The target is a lytic transglycosylase domain-containing protein, possibly a single domain of it.

Target sequence: MVVAASAQSRVPERLTYAMVRAESAGDPTALSRTGAMGLMQLMPQTARAYRVDDPYDPWQNLVGGTRYLHDLLARYHGNVTLAVAAYNAGPRAVDRYRGIPPFTETRAYVSRVLRDLGS

Starting antibody Fv, numbered sequentially along each chain: VH: QVQLQQSGTELMRPGASVKISCKAFGYTFTKYKMNWMKQRPGQGLDWIGYILLSTGKTTNNRKFKGKATLTVDRSSSTAYMELSSLTSEDSAVYYCARQYIPTVIIDYWGQGTLVTVSA VL: DIVLTQSPTYLAVSLGQRATISCRASESIQIFNIIFVHWYQQKPGQPPKLLIYRASNLASGIPARFSGSGSRTDFTLTINPVETDDVATYYCQQSLNPPYTFGSGTKLEIK

Co-folded model of the target and the binder:
């Protein structure tokens, strides 16, 4: 599942696993206080942009989330740290601060994902 | 209290079309998706697809592409499935079944609709 | 598509004994510790009824003599003790990846 979506969207499968663990711990029913949905915690606007009709469907969520991740990786020229930061904080914030935004949540998120990747 | 009432038995000729209804009672219709299943006599269950009752968006099993069309009338809390170009292979019991949108669990089924296609 | 293989196809069990039904998936239907297999009971002329969700969670109103276990690709429904009301066909179902698929069923009989 995760391997197939990662291959289809051309993102590293280890990165996808790390992000699913950080976002939902594999719970496809996850709903955040701010409205993020499913395995990769897609916000409604992200789900619409990537044509995710059912963000609680595990496959649809993974395909949408990995496609978004792919586009962020392309935007930041393969820089995983910046792409991961942008996934959490939005690319506008990463662009504005020219790096990881000074948000406690975003810094913690990036640290968790990068630590998981290095294990 | 929770009820899914399906339309009655359909006796059909080859080449015709039939539209099966599934009317919901006792819960908030648009918080759910509606699944449809086919069961031939003495055989297992085939998943046809589901429809998001709030938006009308569908996820379909490719096995039934061009055969089954899922629709919804929100004002009457009724989901529909239309079977086209009927053959004897379409003779089966068809079930609607609800699924709470933030979950992966089908928790309540309609009573079933028998469709018989005479050669 | 994820294929679910149930065994046995037919199971005859004495009243008061344990029945064990197996479901094997063609690929893992688990993400980390979240499992996407469910069990249904179907009596003749009736729709399926949910028994167990996410491998091991008892559905509302289902007696505690029904239980489920397993991980990754291998799952088990257990009925202990078997009662006359349990004569039915049992199906496993996966909800990880569309198309959602069902096992071929296990018919439980009292011998």
């Amino acid at each position: 599942m995760v391997v197939a979506a990662s291959a289809q969207s051309r993102v590293p499968e280890r990165l996808t696993y790390a992000m699913v663990r950080a976002e939902s711990a594999g719970d496809p029913t996850a709903l955040s206080r701010t409205g993020a949905m499913g395995l990769m915690q897609l916000m409604p606007q992200t789900a619409r942009a990537y044509r995710v009709d059912d963000p609680y469907d595990p496959w649809q969520n993974l395909v949408g989330g990995t496609r978004y991740l792919h586009d962020l990786l392309a935007r930041y020229h393969g820089n995983v740290t910046l792409a991961v930061a942008a996934y959490n904080a939005g690319p506008r914030a990463v662009d504005r601060y020219r790096g990881i935004p000074p948000f406690t949540e975003t810094r913690a998120y990036v640290s968790r994902v990068l630590r998981d990747l290095g294990s | 209290q929770v009820q899914l009432q399906q339309s009655g038995t359909e006796l059909m000729r080859p080449g015709a079309s039939v539209k099966i209804s599934c009317k919901a009672f006792g819960y908030t219709f648009t918080k759910y998706k509606m699944n449809w299943m086919k069961q031939r006599p003495g055989q297992g269950l085939d998943w046809i697809g589901y429809i998001l009752l709030s938006t009308g968006k569908t996820t379909n099993n490719r096995k039934f592409k061009g055969k089954a069309t899922l629709t919804v009338d929100r004002s009457s809390s009724t989901a529909y499935m239309e079977l086209s170009s009927l053959t004897s292979e379409d003779s089966a019991v068809y079930y609607c079944a609800r699924q709470y949108i933030p979950t992966v669990i089908i928790d309540y089924w309609g009573q079933g609709t028998l469709v018989t296609v005479s050669a | 598509d994820i294929v679910l293989t149930q065994s046995p196809t037919y199971l005859a069990v004495s009243l008061g004994q344990r029945a064990t039904i197996s479901c094997r998936a063609s690929e893992s239907i688990q993400i980390f510790n979240i499992i996407f297999v469910h069990w249904y009971q179907q009596k003749p002329g009736q729709p399926p009824k949910l028994l167990i969700y996410r491998a091991s969670n008892l559905a509302s109103g289902i007696p505690a003599r029904f239980s489920g276990s397993g991980s990754r690709t291998d799952f088990t429904l257990t009925i202990n003790p078997v009662e006359t009301d349990d004569v039915a066909t049992y199906y496993c179902q996966q909800s990880l990846n569309p198309p959602y698929t069902f096992g071929s069923g296990t018919k439980l009989e009292i011998k």

Every structure and binding outcome here comes from prediction, and none was measured.

## Variant 1: VL I34→F

VL I34, in CDR-L1, rested against G26 in a target loop. With phenylalanine in its place, the design was predicted to bind better and became the baseline.

F34 kept the G26 contact and extended along target D27 and P28, while VL I31 also reached G26. A broad aromatic ring can lie over exposed backbone and proline, so it probably covered this loop more fully than isoleucine had.

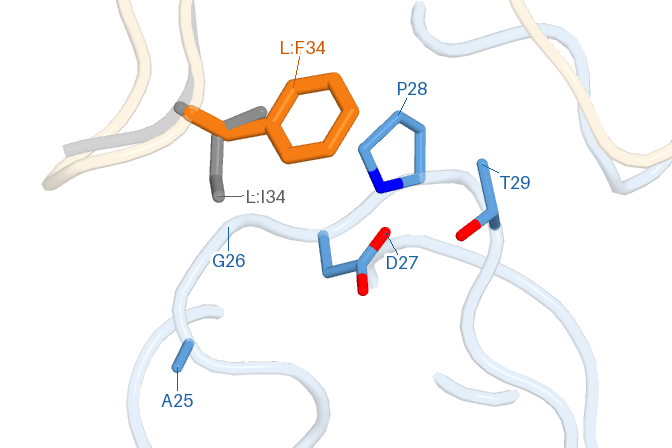
VL I34→F beside target A25 to T29, with the old side chain in gray, the new one in orange and target residues in blue. In every panel, a dashed line is a polar contact in that particular model; the discussion ignores those that don't recur across predictions.

## Variant 2: VL N97→Q

VL N97, in CDR-L3, touched target M1. Lengthening it to glutamine was expected to enhance affinity, and the substitution was carried forward.

Q97 touched the same methionine and found no new partner. The extra methylene may have eased the fit, but the contacts did not explain the predicted gain.

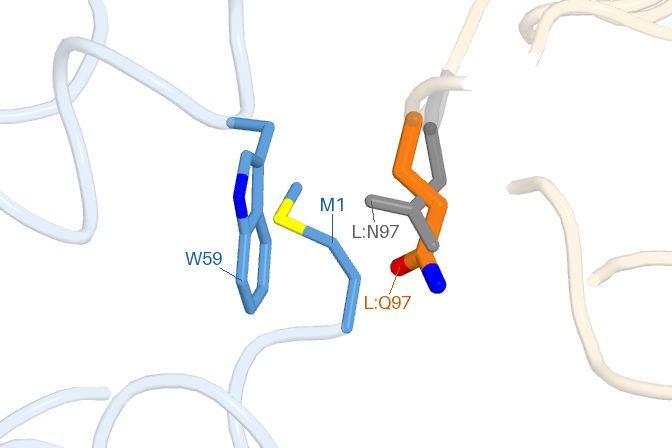
VL N97→Q with target M1 and W59.

## Variant 3: VL F32→R

VL F32, in CDR-L1, lay against target Y17, V20, R21 and A25. The arginine variant was far less likely to bind, by the model, and was set aside.

R32 could not be placed reliably, so any explanation is tentative. The substitution removed a nonpolar ring from a largely hydrophobic patch and may have brought a positive charge near target R21.

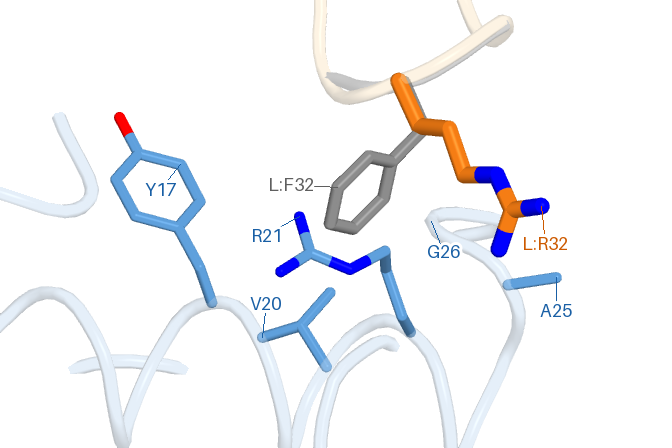
VL F32→R with target Y17, V20, R21, A25 and G26.

## Variant 4: VH Y50→G

VH Y50, in CDR-H2, hydrogen-bonded to target D54, D57 and Q60 and also leaned on D54. Replacing it with glycine gave a predicted loss, and tyrosine stayed.

G50 had no consistent contact with the target. Removing the side chain probably left a gap and deprived this polar, acidic surface of a hydrogen-bonding partner.

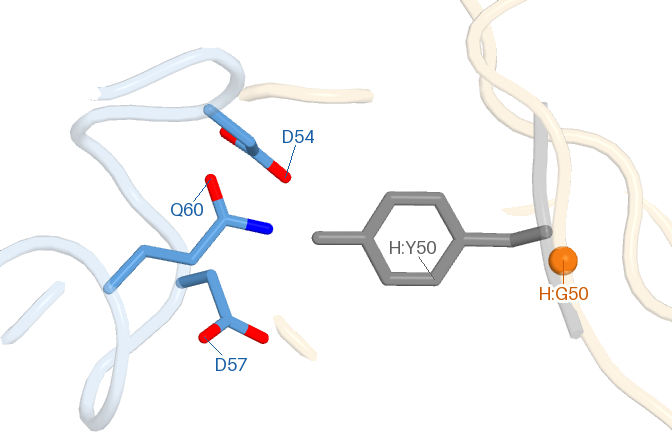
VH Y50→G with target D54, D57 and Q60.

## Variant 5: VL F36→M

VL F36, in CDR-L1, sat against target P28 and P58. The methionine variant was expected to be a weaker binder and was not kept.

M36 touched only P28. Although VL F32 picked up G26, VH Y50 and T59 lost their hydrogen bonds to target Q60, and VH V104 left P28. A rigid ring probably spanned the prolines better than a flexible chain, and may have steadied the neighboring VH contacts.

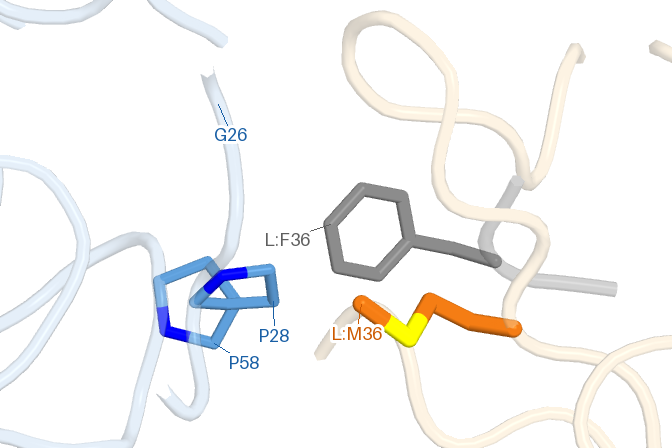
VL F36→M with target G26, P28 and P58.

## Variant 6: VH V104→Q/VL V37→L

VH V104, in CDR-H3, touched target P28 and P58, whereas VL V37, in CDR-L1, made no stable target contact. Changing them to glutamine and leucine, respectively, produced a predicted gain, and both entered the baseline.

Q104 hydrogen-bonded to target D54 and the backbone of Y56, while L37 stayed off the target. VH K33 came to pack against D54, and VL F32 against G26. Meanwhile, VH Y50 lost its hydrogen bonds to D54 and D57, and VH L52 left D54. An amide suits this acidic loop and its exposed backbone, but L37 could have helped by supporting the binder's own loops. Neither substitution was tested alone, so neither could be given the credit.

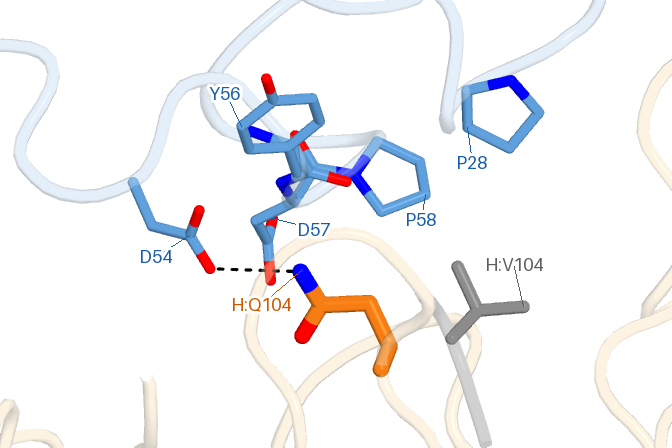
VH V104→Q with target P28, D54, Y56, D57 and P58.

## Variant 7: VH P102→R

VH P102, in CDR-H3, rested on target Y56. Arginine left predicted binding about the same, so the baseline kept proline.

R102 retained Y56, reached target L31 and hydrogen-bonded to the backbone of target T29. VH I101 also gained contact with D54. These additions may have been offset by the cost of ordering a long side chain and giving up proline's rigidity.

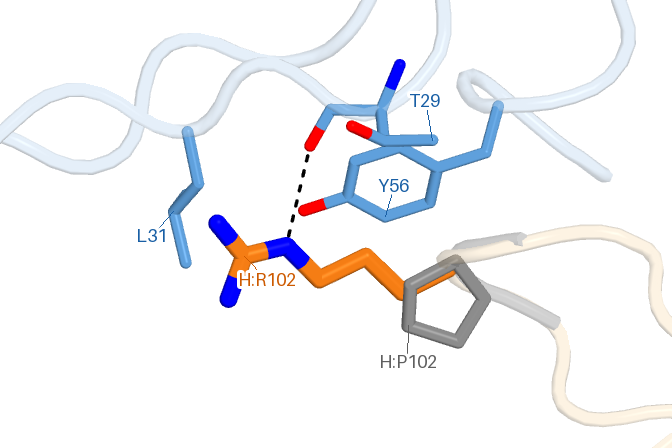
VH P102→R with target T29, L31 and Y56.

## Variant 8: VL F32→L

In the baseline, VL F32 now touched target Y17, V20 and G26. With leucine there, the design was predicted to bind worse and was dropped.

L32 touched R21 and G26 but missed the helical residues Y17 and V20. Hydrophobicity alone seemed insufficient, and the site probably needed the reach and flat shape of the ring.

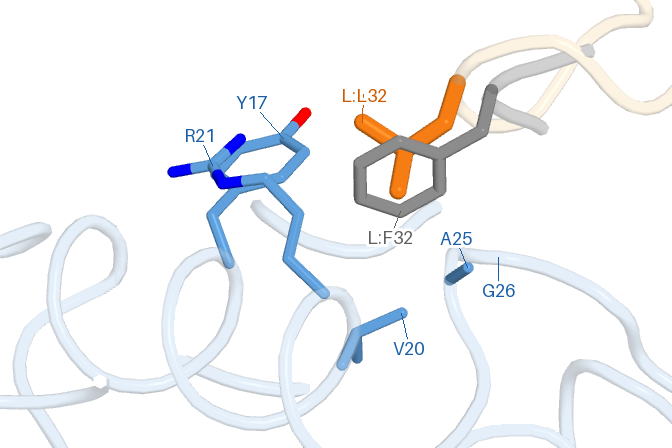
VL F32→L with target Y17, V20, R21, A25 and G26.

## Variant 9: VH K33→R

VH K33, in CDR-H1, packed against target D54 and formed a salt bridge with it. Arginine was expected to reduce affinity, and lysine was retained.

R33 kept the salt bridge but not the packing. VH Q104 lost its hydrogen bond to D54 and touched P58, VH L52 shifted from D53 to D54, and VH Y50 regained a hydrogen bond to D54. The bulkier guanidinium group probably disturbed the arrangement around this aspartate despite preserving the charge.

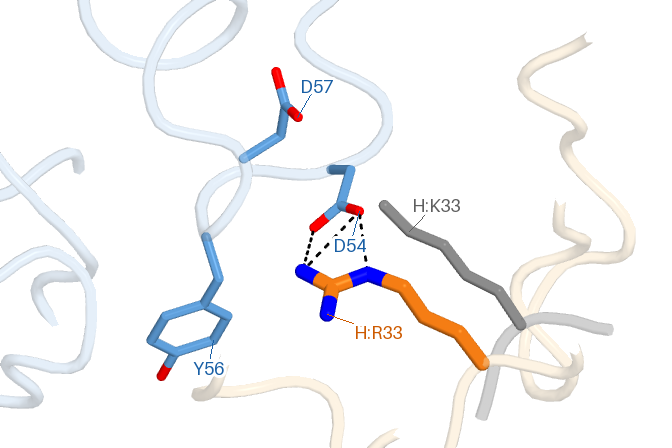
VH K33→R with target D54, Y56 and D57.

## Variant 10: VL F32→Q

Glutamine replaced VL F32, the ring lying on target Y17, V20 and G26. A large predicted loss followed, leaving the baseline unchanged.

Q32 touched G26 and hydrogen-bonded to its backbone, but left Y17 and V20. Elsewhere, VH Y50 bonded to D57 and VH L52 touched D54, while VH K33 lost its packing there. The new polar contacts apparently could not make up for uncovering the hydrophobic patch.

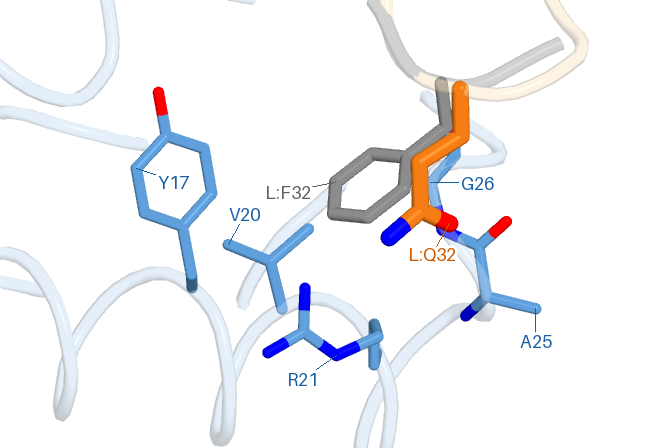
VL F32→Q with target Y17, V20, R21, A25 and G26.

## Variant 11: VL F32→L/L96→I

This variant paired leucine at VL F32, which touched target Y17, V20 and G26, with isoleucine at VL L96, a CDR-L3 residue touching target M1. It was less likely to bind, by the model, and neither substitution was adopted.

L32 reached Y17, R21 and G26 but still missed V20. I96 kept M1, and VH K33 added a salt bridge to target D57. Since F32→L alone had also brought a predicted loss, it was the likelier cause, and the effect of I96 remained unclear.

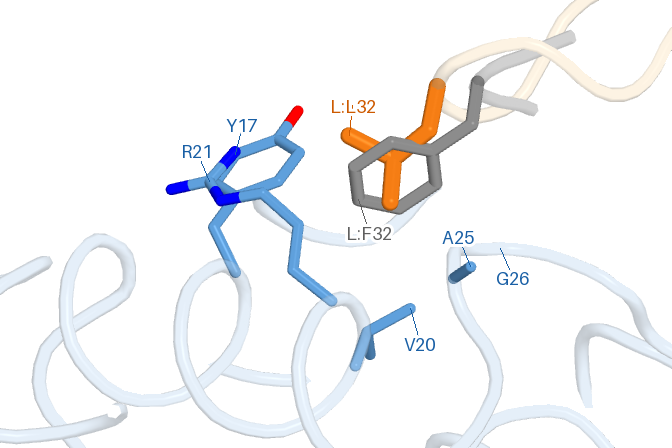
VL F32→L, from the paired variant, with target Y17, V20, R21, A25 and G26.

## Variant 12: VL F32→G

Glycine removed the VL F32 side chain that had covered target Y17, V20 and G26. The design was expected to be a much weaker binder and went no further.

G32 made no lasting target contact. The patch was probably left uncovered, and glycine may also have loosened CDR-L1.

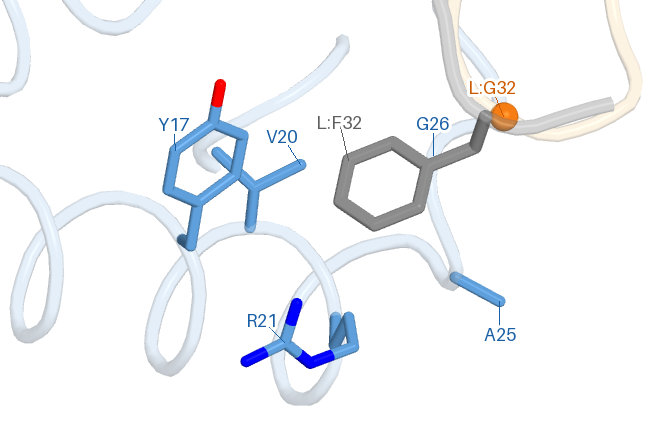
VL F32→G with target Y17, V20, R21, A25 and G26.

## Variant 13: VL I31→Y

VL I31, in CDR-L1, sat against target M1, L39 and P58. Tyrosine was predicted to bind far worse, so isoleucine stayed.

Y31 kept M1 and L39, added V2 and L62, and hydrogen-bonded to the backbone of V2, but lost P58. The wider set of contacts did not explain the result. One possibility was that the larger, partly polar side chain strained the fit among these nonpolar residues.

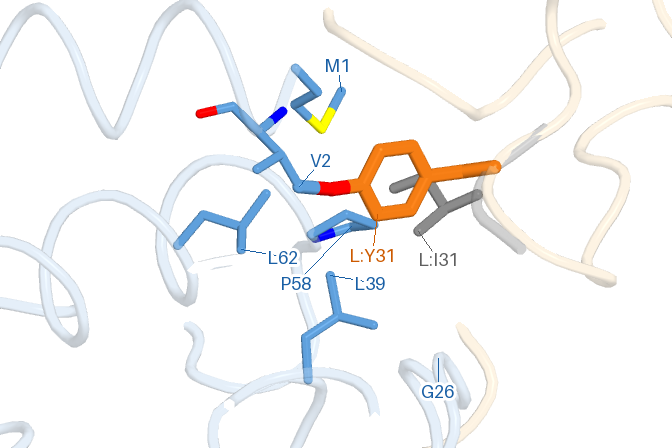
VL I31→Y with target M1, V2, G26, L39, P58 and L62.

## Variant 14: VL F32→Y

Tyrosine added a hydroxyl to the VL F32 ring, which touched target Y17, V20 and G26. This was expected to reduce affinity sharply and was not carried forward.

Y32 kept V20 and G26, lost Y17 and made no hydrogen bond to the target. The hydroxyl may have been buried without a partner or may have displaced the ring. Together with the other substitutions here, this suggested a need for a side chain that was both aromatic and nonpolar.

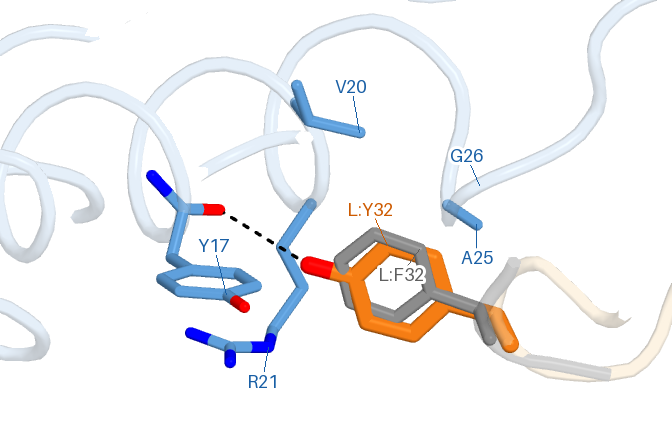
VL F32→Y with target Y17, V20, R21, A25 and G26.

## Variant 15: VL I29→V

VL I29, in CDR-L1, had no persistent contact with the target. Shortened to valine, it gave a design that was more likely to bind, by the model, and this became the baseline.

V29 did not engage the target either, but VL F32 gained contact with target L39. The effect was probably indirect, with the smaller side chain letting the loop seat F32 more fully.

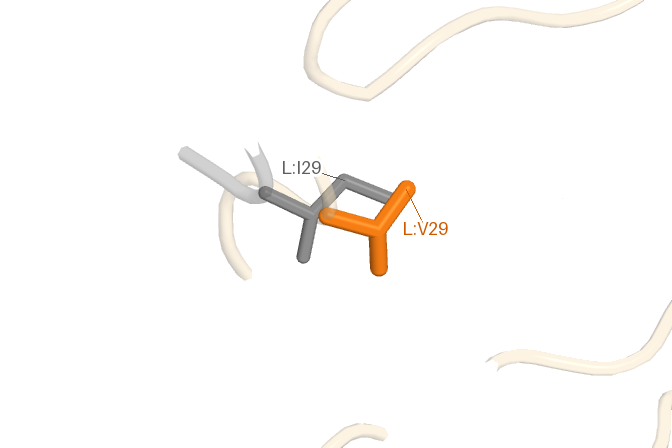
VL I29→V, with no target residue near enough to be drawn.

## Variant 16: VL F32→L

Leucine was tried again at VL F32, which in this baseline touched target V2, Y17, V20, G26 and L39. The predicted loss was large, and phenylalanine stayed.

L32 touched Y17, R21 and G26 but missed V2, V20 and L39. VH P102 lost Y56 and VL I31 lost P58, although VH Q104 gained packing on Y56. The predicted penalty exceeded that in variant 8, perhaps because the ring had become more thoroughly embedded and there was more to lose.

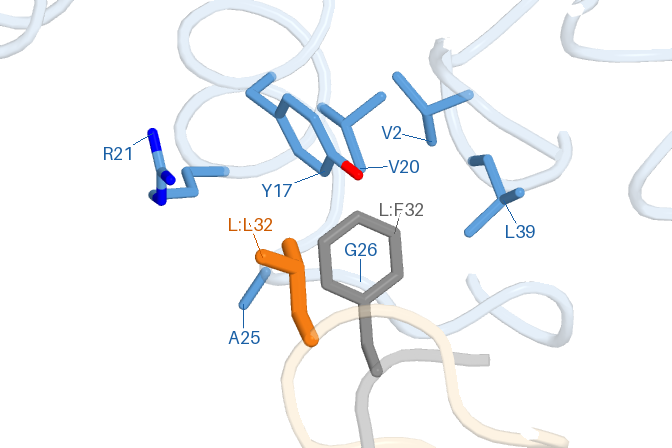
VL F32→L with target V2, Y17, V20, R21, A25, G26 and L39.

## The resulting design

The best design was variant 15, which carried VH V104→Q and VL I29→V/I34→F/V37→L/N97→Q. It was predicted to bind far better than the starting antibody, and its interface was modelled with confidence.

Final sequence: VH: QVQLQQSGTELMRPGASVKISCKAFGYTFTKYKMNWMKQRPGQGLDWIGYILLSTGKTTNNRKFKGKATLTVDRSSSTAYMELSSLTSEDSAVYYCARQYIPTQIIDYWGQGTLVTVSA VL: DIVLTQSPTYLAVSLGQRATISCRASESVQIFNFIFLHWYQQKPGQPPKLLIYRASNLASGIPARFSGSGSRTDFTLTINPVETDDVATYYCQQSLQPPYTFGSGTKLEIK

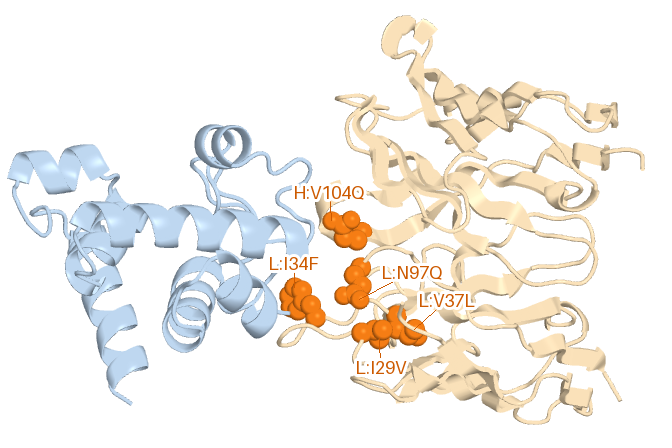
The whole final complex, with the target in pale blue, the binder in pale orange and side chains that differ from the start as orange spheres.

## What the target wants from a binder

The predictions favored nonpolar packing from VL, above all phenylalanine at VL 32 against target V2, Y17, V20, G26 and L39. Arginine, glutamine, glycine, leucine and even tyrosine there all brought predicted losses. Phenylalanine was also preferred at VL 34, along target D27 to T29, and at VL 36, across P28 and P58. VL I31 and L96 covered target M1 and P58, with isoleucine favored over tyrosine at 31. VL V29 and Q97 were preferred too, although neither touched the target in the final model.

On the VH side, the predictions favored positive charges and hydrogen-bond donors facing the acidic loop. VH K33 paired with target D54, and VH K57, which was never varied, paired with D53 beside VH L52. VH Q104, adopted together with VL L37, bonded to D54 and the Y56 backbone, while VH I101 and P102 covered Y56. The predictions argued against arginine at VH 33, methionine at VL 36 and glycine at VH 50, although the last was tested before Y50 lost its target contacts. Extra contacts alone, as with VH R102 and VL Y31, did not improve predicted binding.